# Replacements in a nanobody against a Fic family protein

The target, a Fic family protein from Bacteroidales: MLIQKMEDSYMTMRDMADVCDIKDLKYFRESYIIPPLEDELIERLYSNQPKHPKQKYRLTEAAKEWLTGKN

The starting nanobody: QVQLQESGGGLVQAGGSLRLSCAKSGRNSLVLSVGWFRQAPGKEREFVAAISGIGGDTNYADSVKGRFTILRDKGMNTAYLQMNSLEPEDTAVYYCAALMVVPRGGGYGIFWGQGTQVTVSS

This is the structural model for those sequences.
Amino acid sequence: MLIQKMEDSYMTMRDMADVCDIKDLKYFRESYIIPPLEDELIERLYSNQPKHPKQKYRLTEAAKEWLTGKN
Amino acid sequence: QVQLQESGGGLVQAGGSLRLSCAKSGRNSLVLSVGWFRQAPGKEREFVAAISGIGGDTNYADSVKGRFTILRDKGMNTAYLQMNSLEPEDTAVYYCAALMVVPRGGGYGIFWGQGTQVTVSS
């Protein structure tokens, strides 16, 4: 079965950079990924291995609450 | 410079359907979440629906559950709100909003569209 993955789906940094049409992954990581990671708006799949070669990211529950205004 | 533009609003009879679109311009932003809000005259703006930009998690206000569906394209350049079984109480200006990473500051912001009118006649 093709797995429909809804919430909790993870994306690679390459996938996210492609959405933004940014080819420089070092720049993308420093400008787009690190800041929301530090503020816990996104989180790593492999939290114990920040440089894991298959690392992925997903939106945290805190970030999901930003738009709804539940805070 | 990132801008959001809503489209698809209009006049529809009760029981009818509309699909709203929210298009993002400015390809240098990362969309973390997109949502729809609405405001009727004299009332506060209220949450309608949201969808995660890094997955597919959705959330809906109780008043629209089962009637409205939020969707997005794979590139997150466009989000949609499919509105079925419309009622006169759904009449409002509908706004899209997105939580996005701003390229130059590494900061975040909620960016709003200008709104599109939906009018449901009885």

The site was largely helical and hydrophobic. The binder's CDR1 reached target Cys20, Tyr32 and Leu59, CDR2 covered target Met11, Met16 and Arg58, and CDR3 lay along target Tyr32, Pro36, Asp39, Leu41 and Trp66. Framework phenylalanines met target Leu67 and Thr68. Numbering is sequential along each chain, not by an antibody scheme.

Every structure and binding outcome here came from computation rather than experiment. Each design was built on, and compared with, the best one so far, called the baseline.

## Ile30 and Gln57

When isoleucine in place of Leu30 and glutamine in place of Asp57 were introduced, predicted binding declined sharply. Leu30 had rested against target Met16, Cys20 and Tyr32, while Asp57 formed a salt bridge with target Lys64. Altered branching or the lost charge could have hurt, but the variant gave no reliable pose to inspect.

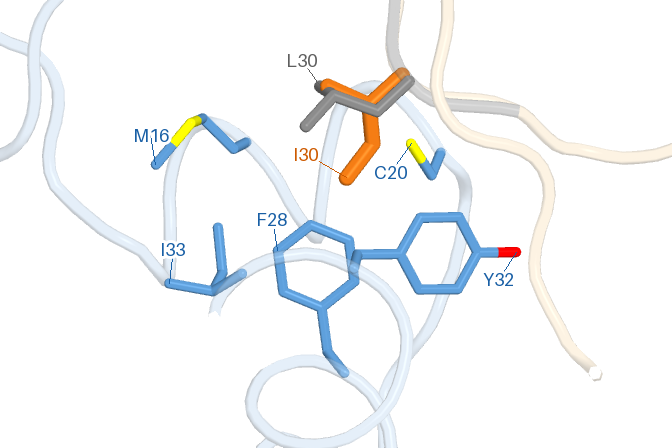
Isoleucine (orange) in place of Leu30 (gray), overlaid on the earlier pose, with target Met16, Cys20 and Tyr32 in blue. Here and below, any dashes link polar atoms that lie close in one sampled model; only those that persist from model to model count as bonds in the text.

## Phe54

The predicted affinity conferred by phenylalanine in place of Ile54 exceeded the baseline's. This CDR2 residue kept its contacts with target Met11, Met16 and Arg58 and added Ile42, Tyr57 and Leu59 on the target's strands. The larger ring apparently filled hydrophobic space beyond isoleucine's reach, and it was carried forward.

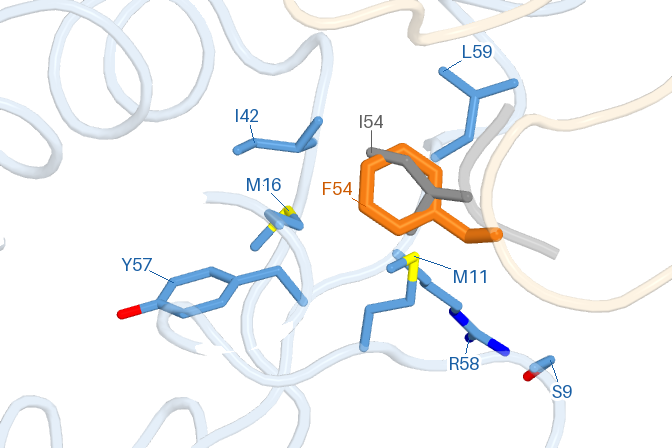
Phenylalanine in place of Ile54, among target Met11, Met16, Ile42 and Tyr57.

## Arg28 and Leu33

With arginine in place of Asn28 and leucine in place of Ser33, modelled engagement of the target intensified. In CDR1, position 28 traded a backbone hydrogen bond to target Tyr32 for a bond to the target's Cys20 backbone and contact with its Ile22. Leu33 settled against target Leu59, Lys64 and Leu67, a patch serine had only grazed. Either longer side chain may have helped, and both entered the baseline.

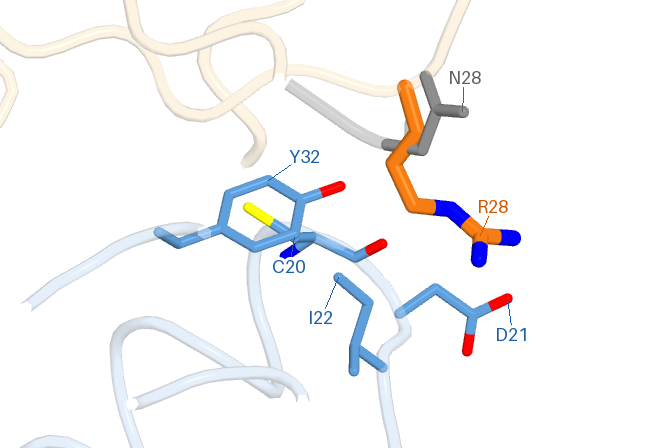
Arginine in place of Asn28, near target Cys20, Ile22 and Tyr32.

## Pro55 and Ser109

As far as predicted binding went, proline in place of Gly55 with serine in place of Gly109 was detrimental. Pro55 touched target Ser9, but binder Asp57 lost its hydrogen bond to that serine, and Ser109 found no lasting partner. Proline may have constrained CDR2 awkwardly beside Phe54.

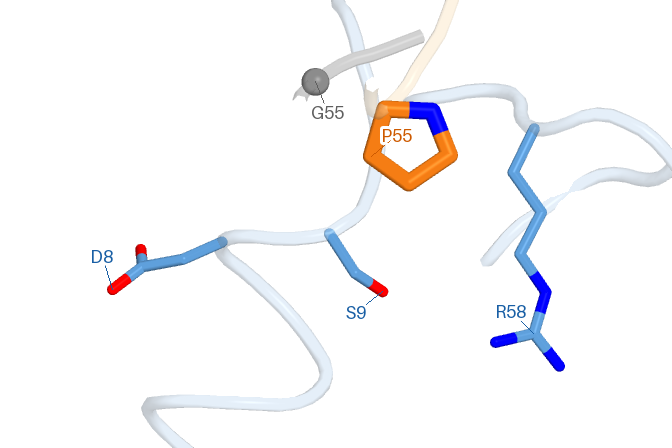
Proline in place of Gly55, near target Asp8, Ser9 and Arg58.

## Phe103

Phenylalanine in place of Pro103, versus the baseline, was computed to be weaker. The new CDR3 ring reached target Tyr27 as well as Tyr32, but binder Arg28 lost its bond to target Cys20, and binder Tyr108 left target Trp66. The local gain seemed to cost more elsewhere.

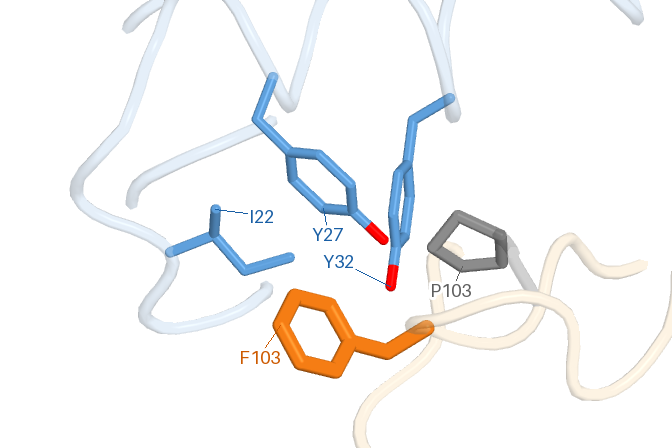
Phenylalanine in place of Pro103, near target Tyr27 and Tyr32, with the old binder overlaid on the new pose.

## His30 and Trp54

With histidine in place of Leu30 and tryptophan in place of Phe54, the binder was predicted to rank far below the baseline. No dependable pose emerged. Histidine may have been too polar beside target Cys20 and Tyr32, or tryptophan too bulky for the space phenylalanine had filled.

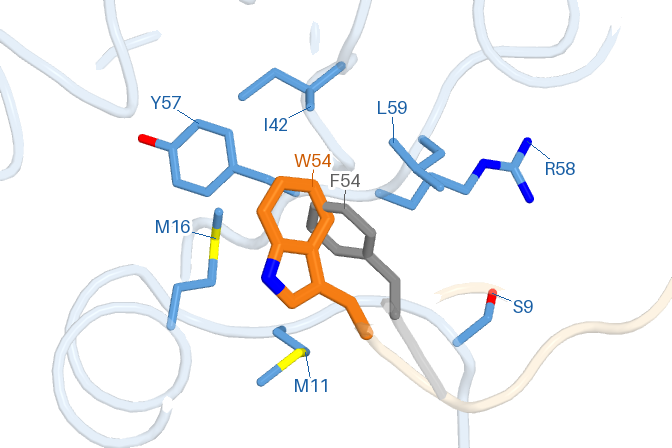
Tryptophan in place of Phe54, with target Met11, Met16, Ile42 and Tyr57.

## Lys28 and Arg35

When lysine in place of Arg28 and arginine in place of Gly35 were introduced, predicted binding declined. Lys28 formed a salt bridge with target Asp21, giving up the target's Cys20 and Ile22. Arg35 reached target Leu67, while framework Phe37 lost target Leu67 and Thr68. The new charge pair perhaps could not repay the lost packing.

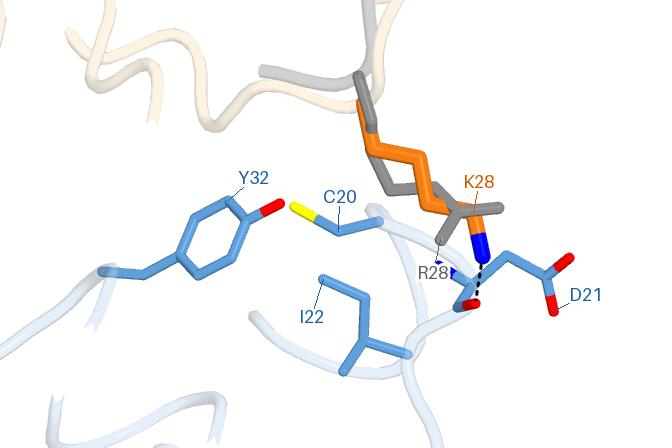
Lysine in place of Arg28, near target Cys20, Asp21 and Ile22.

## Met53 and Tyr109

The expected affinity with methionine in place of Gly53 and tyrosine in place of Gly109 exceeded the baseline's. Both glycines had hardly reached the target. Met53 now joined its nonpolar Met11, Met16 and Val19, while Tyr109 lay against target Leu41 and Asp39 and hydrogen-bonded to the latter. Each side chain plausibly filled unused space with matching chemistry, and both were kept.

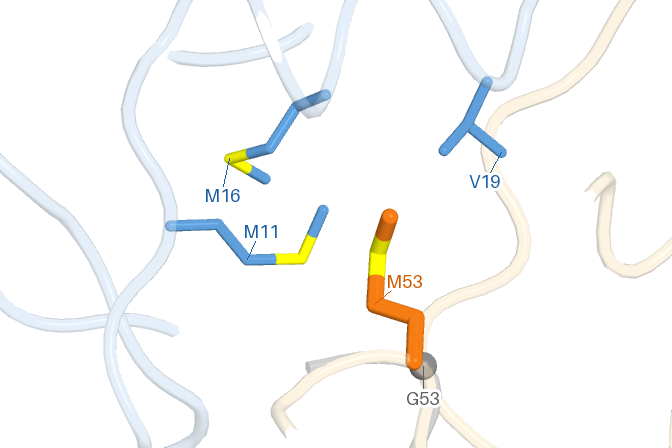
Methionine in place of Gly53, beside target Met11, Met16 and Val19.

## Arg52 and His59

With arginine in place of Ser52 and histidine in place of Asn59, modelled engagement waned drastically. In CDR2, Ser52 had brushed target Leu59, and Asn59 had had no regular partner. A long, charged arginine might have crowded the interface, but without a trustworthy pose the cause stayed open.

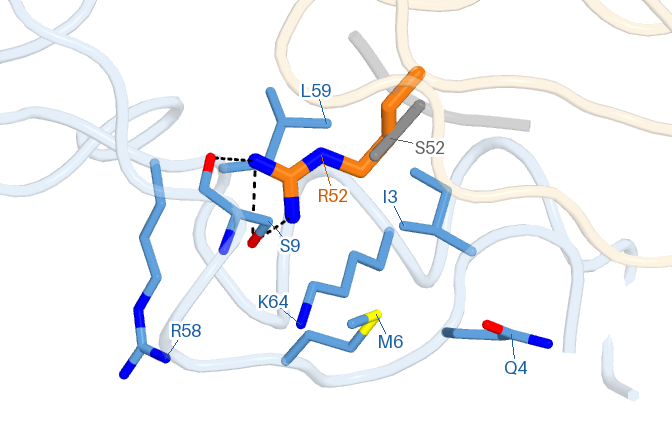
Arginine in place of Ser52, with target Ser9, Arg58, Leu59 and Lys64.

## Thr34

For predicted binding, threonine in place of Val34 was detrimental. Both residues only skimmed target Leu67, so direct contacts did not explain it. Nearby, binder Arg28 lost its bond to target Cys20 and binder Leu30 left target Phe28, suggesting that valine helped position CDR1.

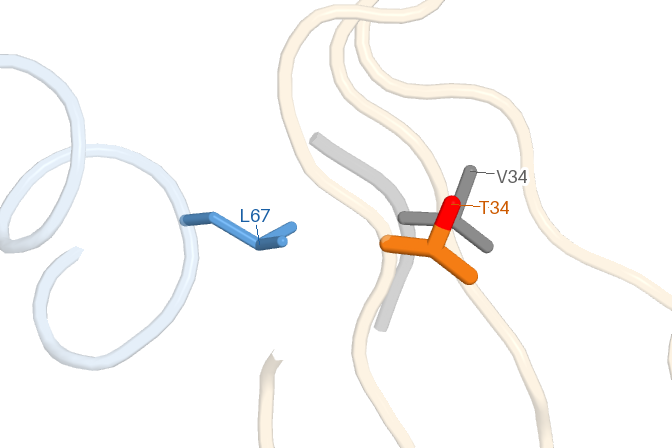
Threonine in place of Val34, near target Leu67.

## Thr28 and Ile54

Against the baseline, threonine in place of Arg28 with isoleucine in place of Phe54 was predicted to be much weaker. Position 28 gave up target Cys20 and Ile22 for a backbone bond to target Tyr32. Ile54 lost target Ile42, Tyr57 and Leu59, and binder Met53 came away from its patch too. Both loops appeared to lose their grip.

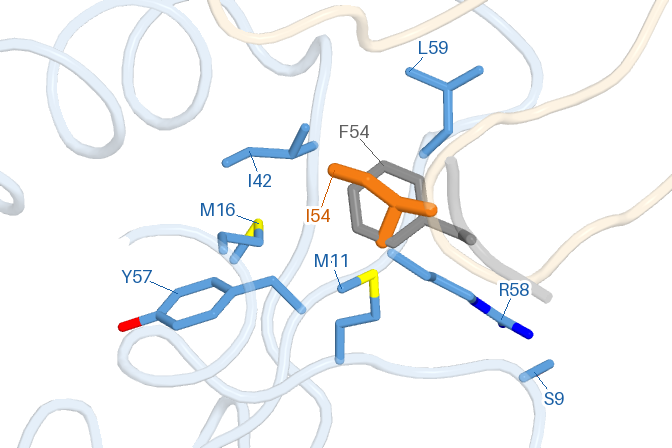
Isoleucine in place of Phe54, with target Met11, Ile42, Tyr57 and Leu59.

## Ile54 and Gly109

With isoleucine in place of Phe54 and glycine in place of Tyr109, the binder was expected to rank below the baseline. Ile54 held only target Met11 and Met16, and Gly109 could not reach target Asp39 or Leu41. Binder Met53 again disengaged, hinting that it relied on the neighbouring ring.

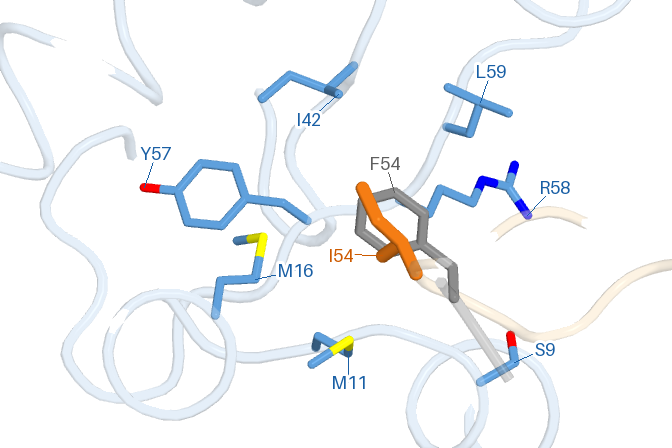
Isoleucine in place of Phe54, with target Met11, Met16 and Arg58.

## Gln109 and Met110

When glutamine in place of Tyr109 and methionine in place of Ile110 were introduced, computed binding declined. Glutamine can donate a hydrogen bond, yet it kept neither target Asp39 nor Leu41. Met110 retained target Trp66 and added Leu67, apparently too little to offset the missing ring.

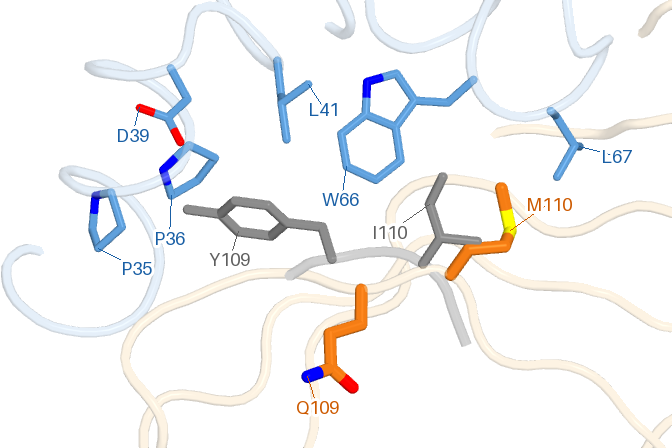
Glutamine in place of Tyr109 and methionine in place of Ile110, near target Asp39, Leu41, Trp66 and Leu67.

## Pro30 and Ser103

The predicted affinity with proline in place of Leu30 and serine in place of Pro103 trailed far behind the baseline's. Leu30 had contacted target Cys20, Phe28 and Tyr32, and Pro103 target Ser31 and Tyr32. The variant could not be placed reliably, perhaps because both replacements disturbed the nonpolar cover around that tyrosine.

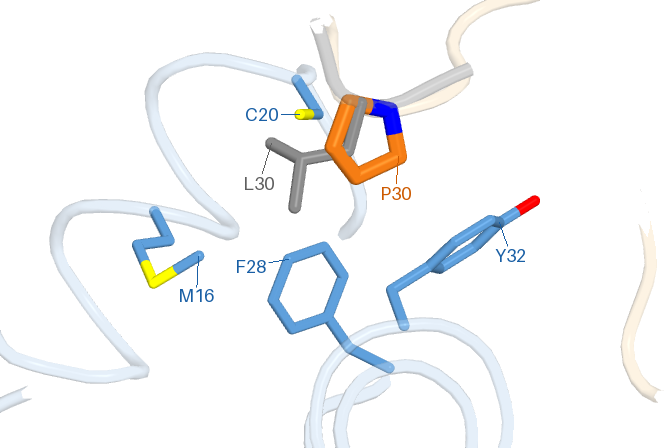
Proline in place of Leu30, with target Cys20, Phe28 and Tyr32.

## Arg108 and Thr110

With arginine in place of Tyr108 and threonine in place of Ile110, modelled engagement intensified. Tyr108 had by now lost steady contact with the target, arginine made none either, and Thr110 touched target Trp66 less than isoleucine had. These contacts did not explain the gain. The pair joined the baseline.

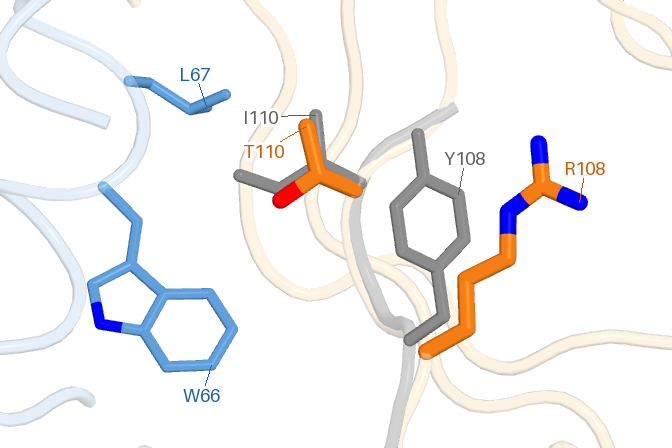
Arginine in place of Tyr108 and threonine in place of Ile110, with target Trp66 and Leu67.

## Thr34 and Ile54

As far as predicted binding went, threonine in place of Val34 with isoleucine in place of Phe54 was detrimental. Position 34 still only grazed target Leu67. Ile54 lost target Ser9, Tyr57, Arg58 and Leu59, and binder Met53 once more left its patch, again suggesting that the two CDR2 side chains worked together.

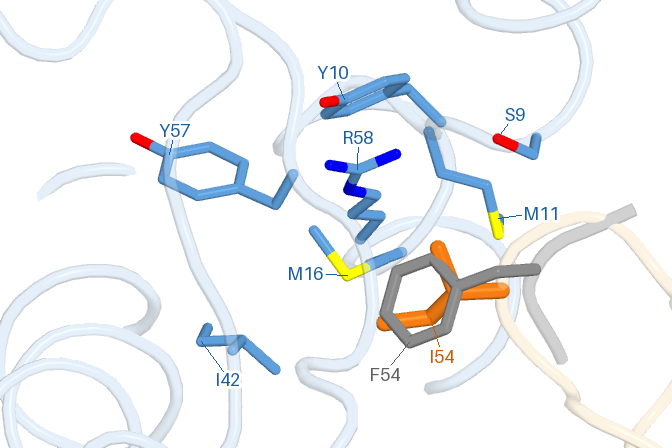
Isoleucine in place of Phe54, with target Ser9, Met11, Met16 and Tyr57.

## Phe29 and Val109

Phenylalanine in place of Ser29 with valine in place of Tyr109 was computed to be far weaker than the baseline. Despite its size, Phe29 stayed at the fringe of target Cys20 and Tyr32. Tyr109 had hydrogen-bonded to the target's Asp39 and Pro35 backbone and leaned on its Pro36 and Leu41. Valine kept none of this, which probably contributed to the drop.

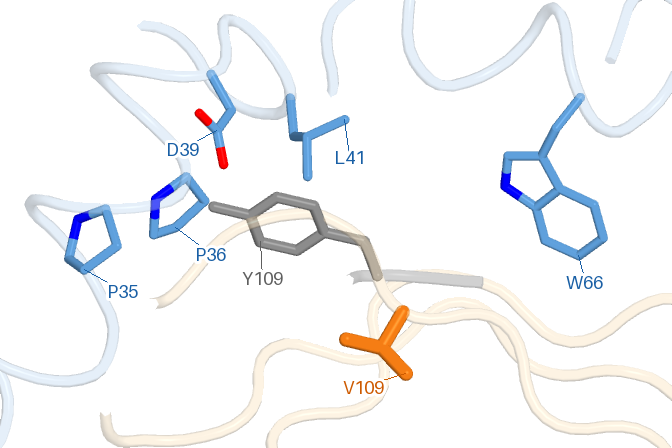
Valine in place of Tyr109, with target Pro35, Pro36, Asp39 and Leu41.

## The resulting nanobody

The best design overall: QVQLQESGGGLVQAGGSLRLSCAKSGRRSLVLLVGWFRQAPGKEREFVAAISMFGGDTNYADSVKGRFTILRDKGMNTAYLQMNSLEPEDTAVYYCAALMVVPRGGGRYTFWGQGTQVTVSS

It carried Arg28, Leu33, Met53, Phe54, Arg108, Tyr109 and Thr110. Its interface was modelled with confidence, and its predicted binding was far better than the starting nanobody's.

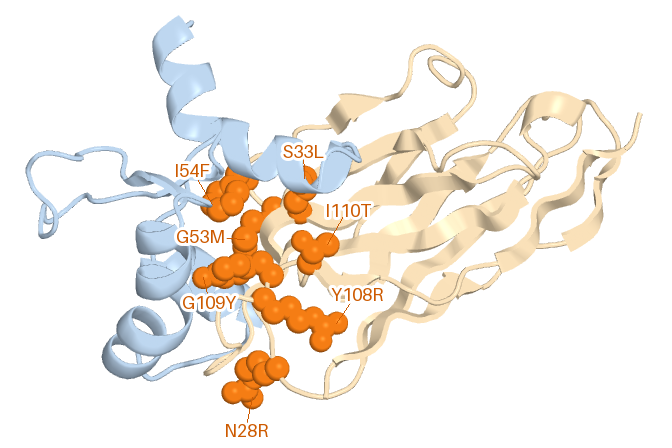
The final complex, with the target pale blue, the binder pale orange and side chains that differ from the start as orange spheres.

## What this target wants from a binder

The predictions favored well-fitted hydrophobic side chains. The clearest case was phenylalanine at binder position 54, spanning the target's Met11, Met16 and strands, with methionine at 53 extending the patch to target Val19. In CDR3 they favored tyrosine at 109, offering a ring for target Pro36 and Leu41 and a hydroxyl for target Asp39. In CDR1 they favored arginine at 28 beside target Ile22, leucine at 30 against target Tyr32 and leucine at 33 against target Leu59 and Leu67. Of these positions, only 54 was tested alone.

Binder Leu32, Phe37, Leu99 and Val101 supplied further nonpolar contact but were never varied. Arg108 and Thr110 were favored as a pair, for unclear reasons.

The predictions argued against isoleucine at 54, threonine at 34 and phenylalanine at 103, and disfavored every pair that replaced Leu30 or Tyr109 or put arginine at 35 or 52. A new salt bridge or aromatic contact did not guarantee better predicted binding, so each should be weighed against the contacts lost elsewhere.